# Fitting an antibody to the helical face of a RelE/ParE toxin

This site posed a problem of mixed chemistry: leucine, isoleucine, methionine and aromatic side chains lay among acidic and polar ones, mostly on helices. A binder had to cover the greasy surface without leaving buried polar groups unpartnered. The target was a type II toxin-antitoxin system RelE/ParE family toxin from the Chryseobacterium group, possibly one domain of it, and the binder was an antibody Fv. All structures and outcomes here were predicted by a model, and none was measured.

Target sequence: MFRVIWSHQAESDYLDTLQYWIRHNKSIKYSSKLMAEVEKKEKLIAENPNIGSPSEIDDVKYVLIDKNFSMYYRVNKEVIEILAFWDNRRDPENLNI

Starting design: VH: EVQLVESGGGLVQPGGSLRLSCAASGFTLSGAKMSWVRQAPGKGLEWVATINGNNGNTYYLDSVKGRFTISRDSSKNTLYLQMNSLRAEDTAVYYCAPTGSFNSKYWGQGTLVTVSS VL: DIQMTQSPSSLSASVGDRVTITCKASQNVYFFLAWYQQKPGKAPKTLIYLVSRLQTGVPSRFSGSGSGTDFTLTISSLQPEDFATYFCLQFNTYPYTFGQGTKVEIK

In silico complex, binder last:
């Protein structure tokens, strides 16, 4: 099973997203669901590194977290690097990995 | 291998100034959420300041606002804490740490600041 | 400001014991809580993140649970190297605040 690590950008965007939705909704419900789905997808790609969809960036794949967010990653030997936690509504040209 | 090395501590009189540095290797400080945390001798941990790497926003403990400034130099991969108008109660070991982050499990070894007449 | 209160302030336990440390927040911190370990004479290190996520290299005998205002760090079978002081940190709201620490001593 591959080890999963997060880039600073991906981690920061993920945590900011969790916090934003708690504050916006005044409820943990969506952020808790989002956390559970992220952990599920981390395990899935750790067990099946090639399962993600190809991205426009060489050697970078992605999985959907839900309709709003994706997780972009690269496989490097025994390590999976989460490169972006991406809001799917943003302009794809701003994906800067 | 992630390493954080603090420096710049020392003995200083009340009202004096020091600049602490935290040199990072094995990861890039740009984008990281980084903090200074201090520990007075025999006491617990106290958060001092944070810089959010993505937007550059800074946050401070109330007792240090206006006296301390957290900053970074991405070209040197170094975090700074400029400490002015130092007081006896600022005496502590100062650590740089990725508090509120899971990217690094280790803090630096700390640098001692002693504020005494 | 959010106060973090740890219980107990210190404890003694034998190797192999189950150890439980609690952290109570004065206001809701949701799941923005971390646990740190500090051995005597050493810098702290991150143990658990977001309540329950073990940091890389942390033994599986460590676990975290809770949400909102009540959080627990558990060591399922205490080992001699777990002799340390443990701190919780809330990072939901600035200023970030640590608990006062729990010193774990081996009998």
């Amino acid at each position: 099973m591959f080890r999963v690590i997060w880039s600073h950008q991906a981690e920061s965007d993920y945590l900011d997203t969790l916090q934003y939705w708690i504050r916006h909704n005044k409820s943990i419900k969506y952020s808790s669901k989002l956390m559970a789905e992220v952990e599920k997808k981390e395990k899935l790609i750790a067990e099946n590194p090639n399962i993600g969809s190809p991205s426009e960036i060489d050697d970078v794949k992605y999985v959907l977290i839900d309709k709003n967010f994706s997780m972009y990653y690269r496989v490097n030997k025994e390590v999976i690097e989460i490169l972006a936690f991406w809001d799917n509504r943003r302009d794809p040209e701003n994906l800067n990995i | 291998e992630v390493q954080l090395v603090e420096s710049g501590g020392g003995l200083v009189q009340p009202g004096g100034s020091l600049r602490l540095s935290c040199a990072a290797s094995g990861f890039t400080l740009s984008g990281a959420k980084m903090s200074w945390v201090r520990q007075a001798p025999g006491k617990g941990l106290e958060w001092v300041a944070t810089i959010n790497g993505n937007n550059g926003n800074t946050y401070y403990l109330d007792s240090v606002k206006g006296r301390f400034t957290i900053s970074r130099d991405s070209s040197k991969n170094t975090l700074y804490l400029q400490m002015n108008s130092l007081r006896a109660e600022d005496t502590a070991v100062y650590y740089c740490a990725p508090t509120g982050s899971f990217n690094s499990k280790y803090w630096g070894q700390g640098t001692l600041v002693t504020v005494s007449s | 400001d959010i106060q973090m209160t740890q219980s107990p302030s210190s404890l003694s336990a034998s190797v192999g014991d189950r150890v439980t440390i609690t952290c109570k927040a004065s206001q809701n911190v949701y799941f923005f809580l971390a646990w740190y370990q500090q051995k005597p004479g050493k810098a702290p290190k991150t143990l658990i993140y977001l309540v329950s996520r073990l940091q890389t290299g942390v033994p599986s005998r460590f676990s975290g649970s809770g949400s909102g205002t009540d959080f627990t760090l558990t060591i399922s079978s205490l080992q001699p190297e777990d002799f340390a002081t443990y701190f919780c940190l809330q990072f939901n709201t600035y200023p970030y605040t640590f608990g006062q620490g729990t010193k774990v001593e081996i009998k």

Numbering runs sequentially along each chain. Antibody residues are marked heavy or light, and all others belong to the target. Each design was compared with the best so far, called the working design.

## Light Phe31Tyr/Phe32Val/Leu50Phe

Predicted affinity fell sharply. Light Phe31 and Phe32 in CDR-L1 had covered the hydrophobic patch around Leu18 and Ile22, while light Leu50 in CDR-L2 met Leu15. The model could not place the variant reliably, but adding a hydroxyl and redistributing bulk may have spoiled that fit.

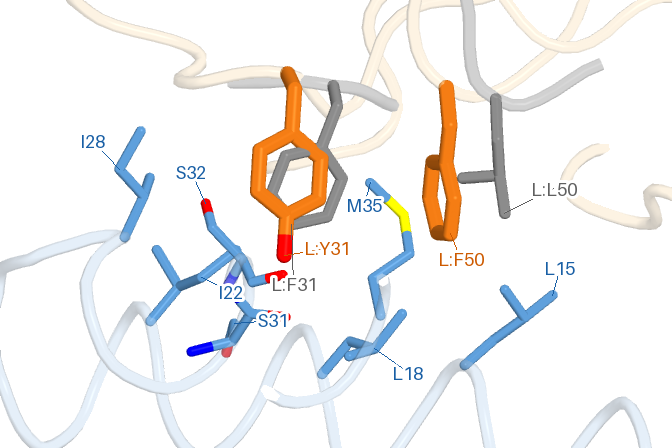
Light Phe31Tyr/Leu50Phe near Leu15, Leu18 and Met35, with old side chains gray, new ones orange and target residues blue. The close-ups each come from a single predicted structure, whose polar contacts are dashed; the text follows the consensus of the predictions, so the two can differ.

## Light Tyr30Leu/Leu50Val/Asn92Trp

This design was inferior by the score. Light Leu30 still touched Ile22 and Ile28, and light Val50 traded Leu15 for Met35. In CDR-L3, light Trp92 replaced hydrogen bonds to Gln19 with packing and a backbone bond to Arg23. The heavy chain lost hydrogen bonds to His8 and Ser12, perhaps outweighing the gains.

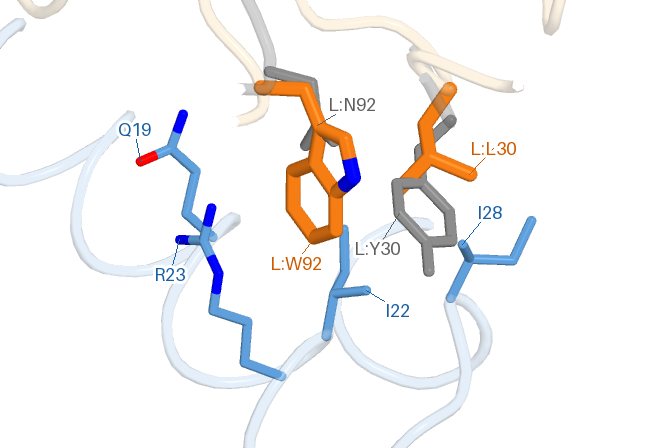
Light Asn92Trp/Tyr30Leu beside Gln19, Ile22, Arg23 and Ile28.

## Heavy Asn54His/Ser101Pro and light Leu50Asp

Predicted affinity dropped steeply, and no dependable pose emerged. Heavy Asn54 in CDR-H2 had hydrogen-bonded to Ser12, and heavy Ser101 in CDR-H3 to Glu11. Proline cannot donate such a bond, and aspartate probably suited Leu15 poorly.

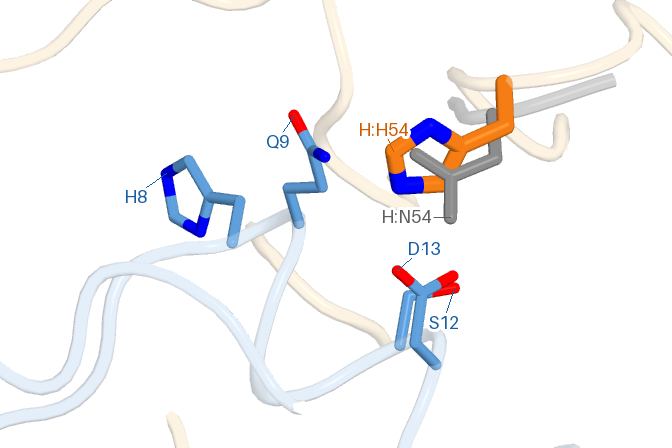
Heavy Asn54His overlaid on the earlier pose, near His8 and Ser12.

## Heavy Gly100Val/Phe102Met and light Phe31Val

Predicted affinity rose, making this the working design. Heavy Met102 kept the phenylalanine's contacts with Trp6 and Glu11 and added Tyr14, while heavy Val100 only grazed the target. Light Val31 retained Ile28 and Met35 but released Leu18, Ile22 and Ser31. Smaller hydrophobic groups may have seated more easily, though no single swap could be credited.

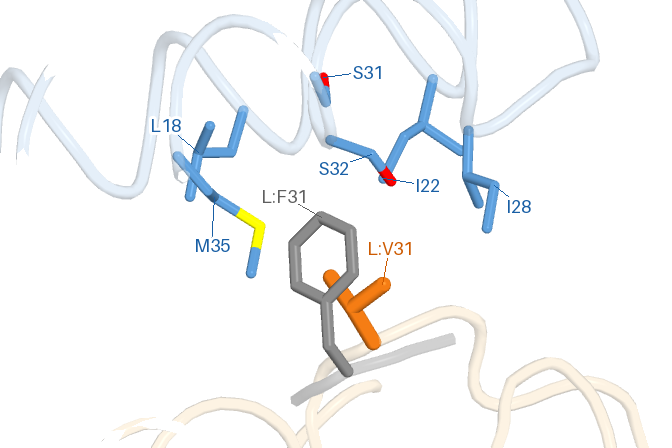
Light Phe31Val among Leu18, Ile22, Ile28 and Met35.

## Heavy Ala32Leu/Met102Lys/Asn103Pro

By the score, this design was far inferior, and its placement was uncertain. Heavy Ala32 in CDR-H1 had rested against His8, and heavy Asn103 had hydrogen-bonded to the Trp6 backbone. Crowding, a charge beside Trp6 and the loss of an amide were all plausible costs.

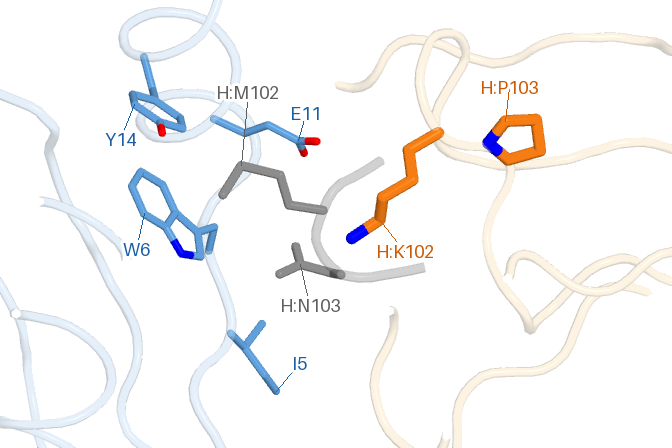
Heavy Met102Lys/Asn103Pro overlaid on the earlier pose, near Ile5, Trp6, Glu11 and Tyr14.

## Heavy Gly56Asp and light Asn92Asp

The pair was superior by the score and was carried forward. Light Asn92 had by now only brushed Gln19, whereas light Asp92 formed a salt bridge and a backbone hydrogen bond with Arg23. Charge pairing was a plausible benefit, although heavy Asp56, with no stable contact, could have helped indirectly.

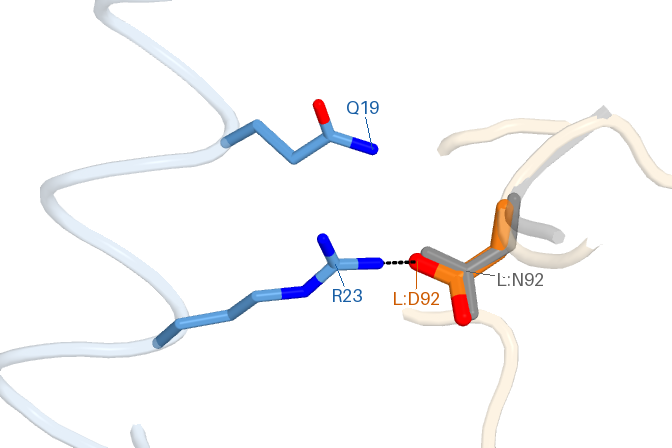
Light Asn92Asp beside Gln19 and Arg23.

## Heavy Gly31Glu/Ser101Gly and light Asp92Glu

Predicted affinity fell. Light Glu92 kept the Arg23 salt bridge, but its backbone bond moved to Gln19. Heavy positions 31 and 101 remained marginal contacts. Heavy Thr28 lost its backbone bond to His8 and heavy Asn103 its packing against Trp6, suggesting a less settled heavy chain.

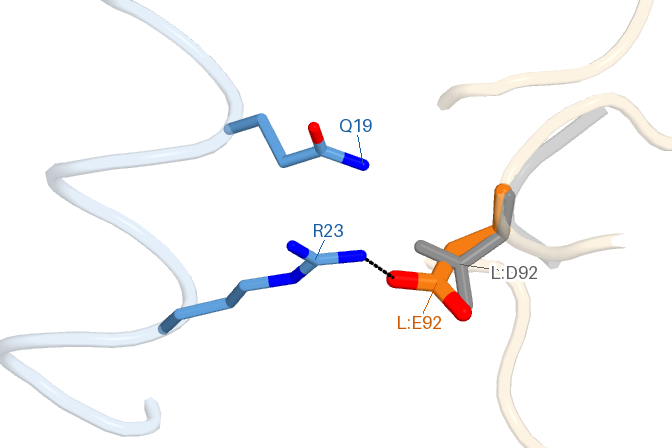
Light Asp92Glu beside Gln19 and Arg23.

## Heavy Ser101Asn/Asn103Ile and light Tyr49Arg

The result was much inferior by the score. Heavy Asn101 engaged Glu11, and light Arg49, in the framework, formed a salt bridge with it. However, heavy Ile103 replaced the hydrogen bond to the Trp6 backbone with packing alone, and light Val31 left Ile28. Covering a backbone polar group without pairing it may have been costly.

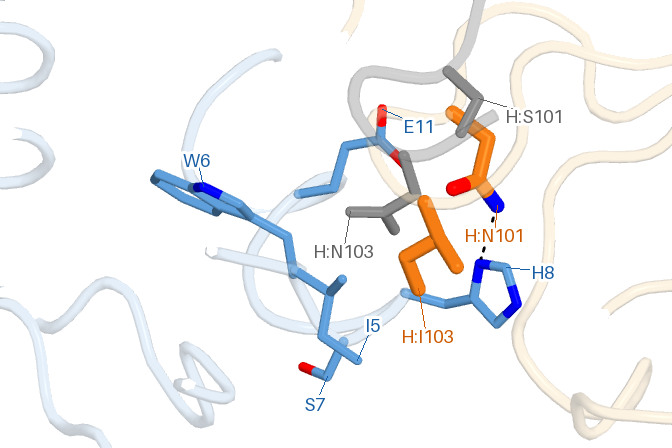
Heavy Asn103Ile/Ser101Asn near Trp6, Ser7, His8 and Glu11.

## Heavy Thr99Leu/Met102Val and light Gln55Leu

Predicted affinity rose, and these swaps joined the working design. Heavy Val102 gave up Tyr14 but kept the Trp6 and Glu11 packing and the backbone bond to Glu11. Neither new leucine touched the target consistently, so the contacts did not explain the gain.

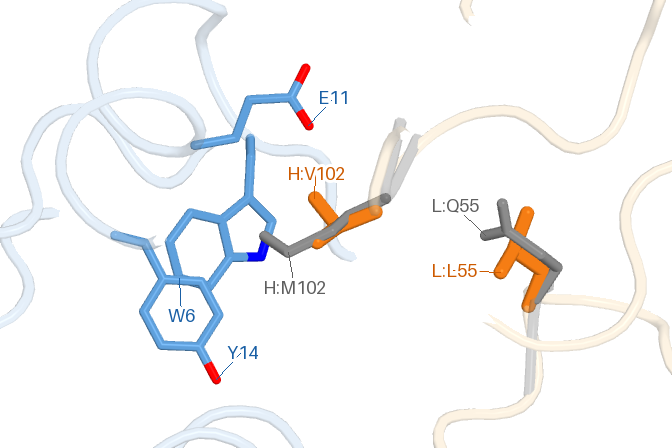
Heavy Met102Val and light Gln55Leu, shown with Trp6, Glu11 and Tyr14.

## Light Arg53Pro/Phe91Lys

This design ranked as inferior by the score. Light Pro53 still lay against Glu39 but could not replace the arginine's salt bridge to Glu42. Light Lys91 found no steady partner, light Phe32 slipped off Leu15 and Leu18, and the bond to Ser12 disappeared. Both charge pairing and packing appeared to suffer.

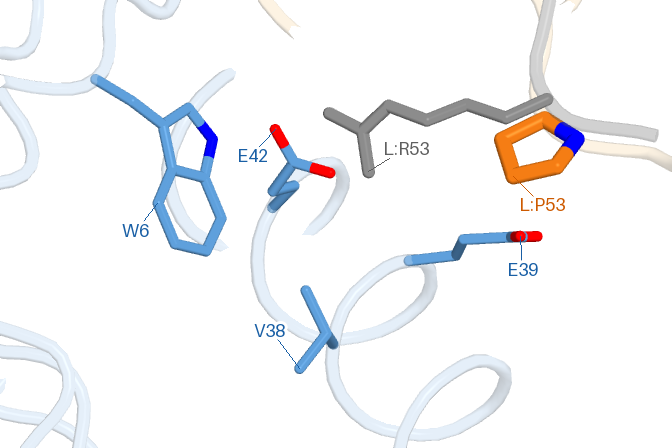
Light Arg53Pro near Val38, Glu39 and Glu42.

## Heavy Ser30Thr/Gly31Gln and light Arg53His

Predicted affinity declined. Both heavy positions only skimmed His8, before and after. Light His53 kept the Glu39 contact but offered Glu42 a hydrogen bond in place of a salt bridge. A mostly neutral histidine probably matched this acidic patch less well than arginine.

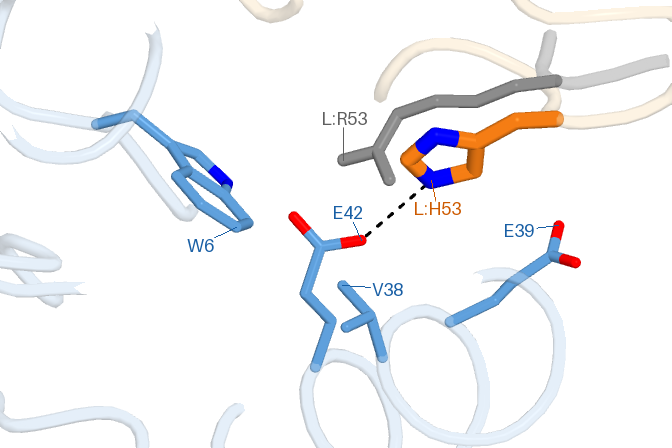
Light Arg53His near Val38, Glu39 and Glu42.

## Heavy Val102His and light Leu50Met

A large fall in predicted affinity followed. Heavy His102 kept Trp6 and the backbone bond to Glu11, but exchanged packing against Glu11 for Tyr14. Light Met50 added Met35 to its Leu18 contact. These modest shifts explained little, though a polar ring beside Trp6 may have been unfavorable.

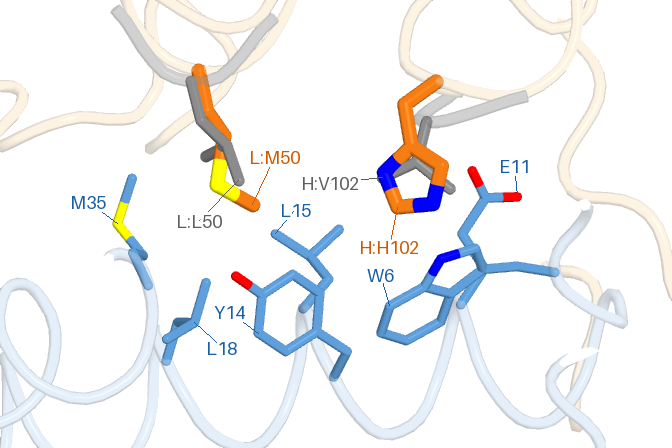
Heavy Val102His and light Leu50Met with Trp6, Glu11, Tyr14, Leu18 and Met35.

## Heavy Asn103Leu and light Arg53Ala/Phe91Leu

The design was far inferior by the score, with no trustworthy pose. It removed the side chains that had bonded to the Trp6 backbone and to Glu42, and nonpolar replacements could supply neither interaction. Light Phe91 had made only a glancing contact with Leu15.

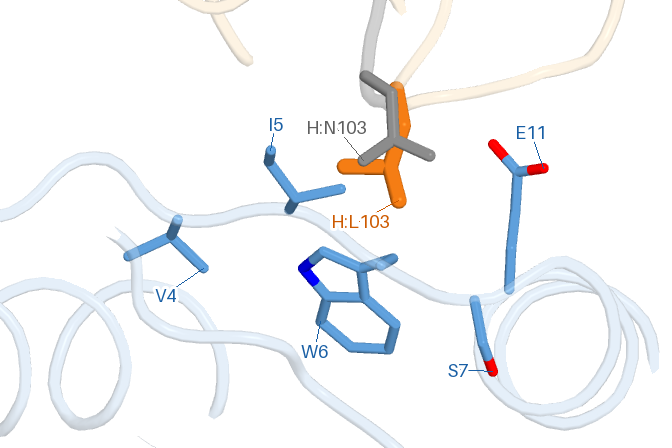
Heavy Asn103Leu near Ile5, Trp6, Ser7 and Glu11.

## Heavy Ala32Gln/Ser101Lys and light Val31Ile

Predicted affinity fell a long way. Heavy Gln32 added a hydrogen bond to His8, and heavy Lys101 turned the Glu11 hydrogen bond into a salt bridge. Light Ile31 traded Met35 for Ile22, and light Phe32 lost Leu15. All three side chains had grown, so crowding may have outweighed the attractive new bonds.

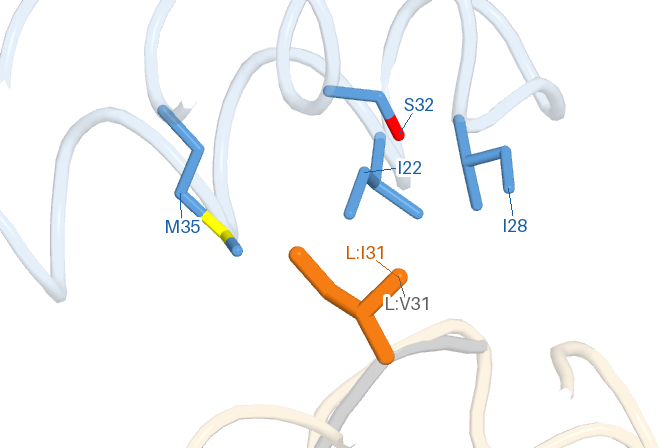
Light Val31Ile among Ile22, Ile28 and Met35.

## Heavy Ser30Asp/Ala32Tyr and light Asp92Asn

By the score, this was markedly inferior. Heavy Tyr32 met Ser7 instead of His8, heavy Phe27 and Thr28 also lost His8, and heavy Asn54 lost Ser12. The large ring probably displaced CDR-H1. Heavy Asp30 had no steady contact, and light Asp92 had already lacked one before reverting to asparagine.

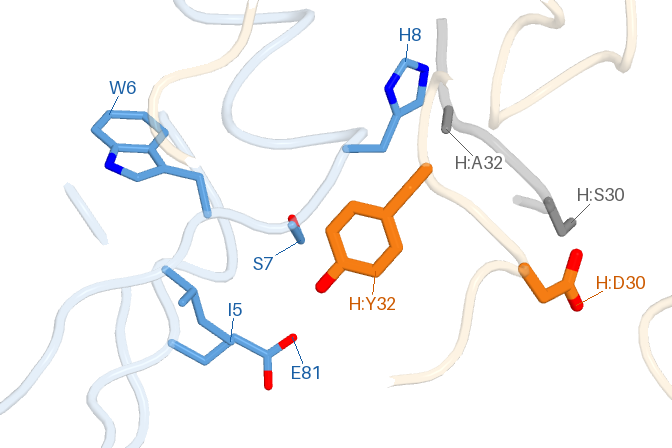
Heavy Ala32Tyr/Ser30Asp near Trp6, Ser7 and His8.

## Heavy Val102Asn and light Val31Phe/Tyr49Trp

Predicted affinity decreased greatly. Light Phe31 regained its original broad contacts, and light Trp49 pressed against Glu11 and Leu15. Heavy Asn102 kept the backbone bond to Glu11 but lost the packing against Trp6 and Glu11. Extra aromatic surface apparently did not make up for that loss, or was itself too bulky.

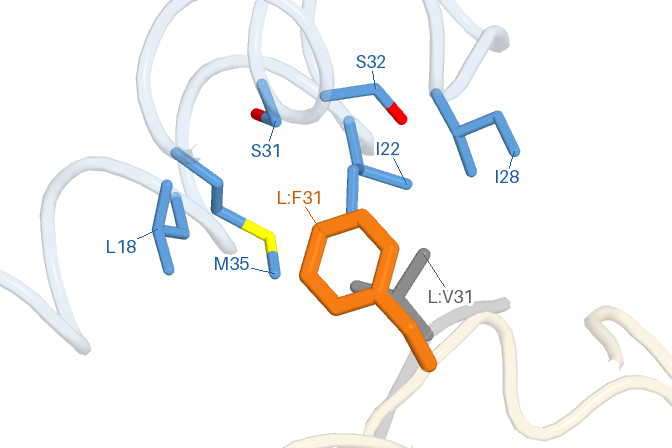
Light Val31Phe among Leu18, Ile22, Ile28 and Met35.

## Heavy Leu29Phe/Ala32Gly/Val102Lys

This design was far inferior by the score, and its pose shifted. Heavy Lys102 kept Trp6 and reached Glu42 for a salt bridge, while heavy Phe29 and Gly32 scarcely met His8. Heavy Lys33 gained bonds to His8, Ser12 and Asp16, but those from heavy Thr28 and Asn54 vanished. The new arrangement seemed a poor exchange.

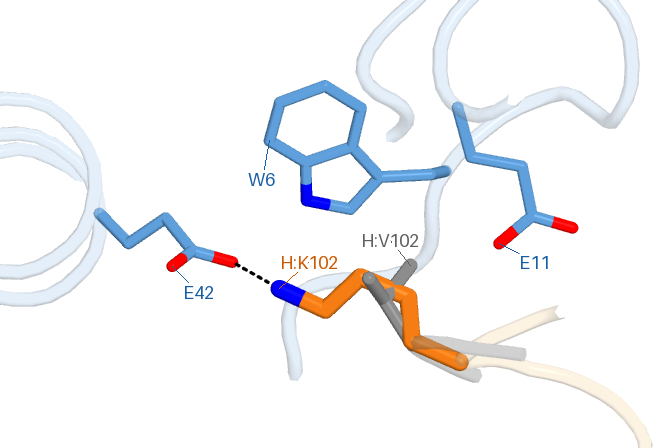
Heavy Val102Lys with Trp6, Glu11 and Glu42.

## The resulting antibody

The best design overall carried heavy Gly56Asp/Thr99Leu/Gly100Val/Phe102Val and light Phe31Val/Gln55Leu/Asn92Asp. Its predicted affinity was far above that of the start, and its interface was modelled with confidence.

Final design: VH: EVQLVESGGGLVQPGGSLRLSCAASGFTLSGAKMSWVRQAPGKGLEWVATINGNNDNTYYLDSVKGRFTISRDSSKNTLYLQMNSLRAEDTAVYYCAPLVSVNSKYWGQGTLVTVSS VL: DIQMTQSPSSLSASVGDRVTITCKASQNVYVFLAWYQQKPGKAPKTLIYLVSRLLTGVPSRFSGSGSGTDFTLTISSLQPEDFATYFCLQFDTYPYTFGQGTKVEIK

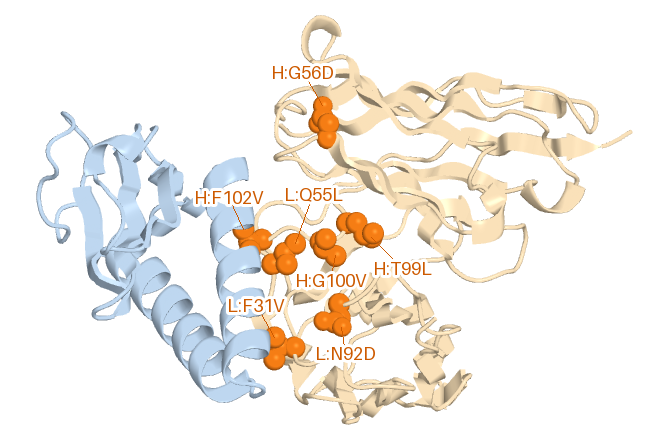
The final complex, with the target pale blue, the binder pale orange and side chains that differ from the start as orange spheres.

## What this target wants from a binder

Because swaps always came in groups, these preferences are inferences. On the heavy chain, the predictions favored Phe27, Thr28 and a small Ala32 around His8, with Asn54 hydrogen-bonding to Ser12. In CDR-H3, they favored heavy Ser101 for Glu11, a nonpolar residue such as heavy Val102 against Trp6, and heavy Asn103 to pair with the Trp6 backbone.

On the light chain, they favored Tyr30, a compact Val31, Phe32 and Leu50 over the hydrophobic patch running from Leu15 to Met35. Light Arg53 supplied the positive charge for Glu42. Light Asp92 was retained, but its salt bridge to Arg23 did not persist in the final model.

The predictions disfavored designs that replaced heavy Ala32, put polar or charged groups at heavy 102, made heavy 103 nonpolar, or removed light Arg53. New salt bridges and broader packing did not ensure higher predicted affinity, particularly when existing contacts were given up.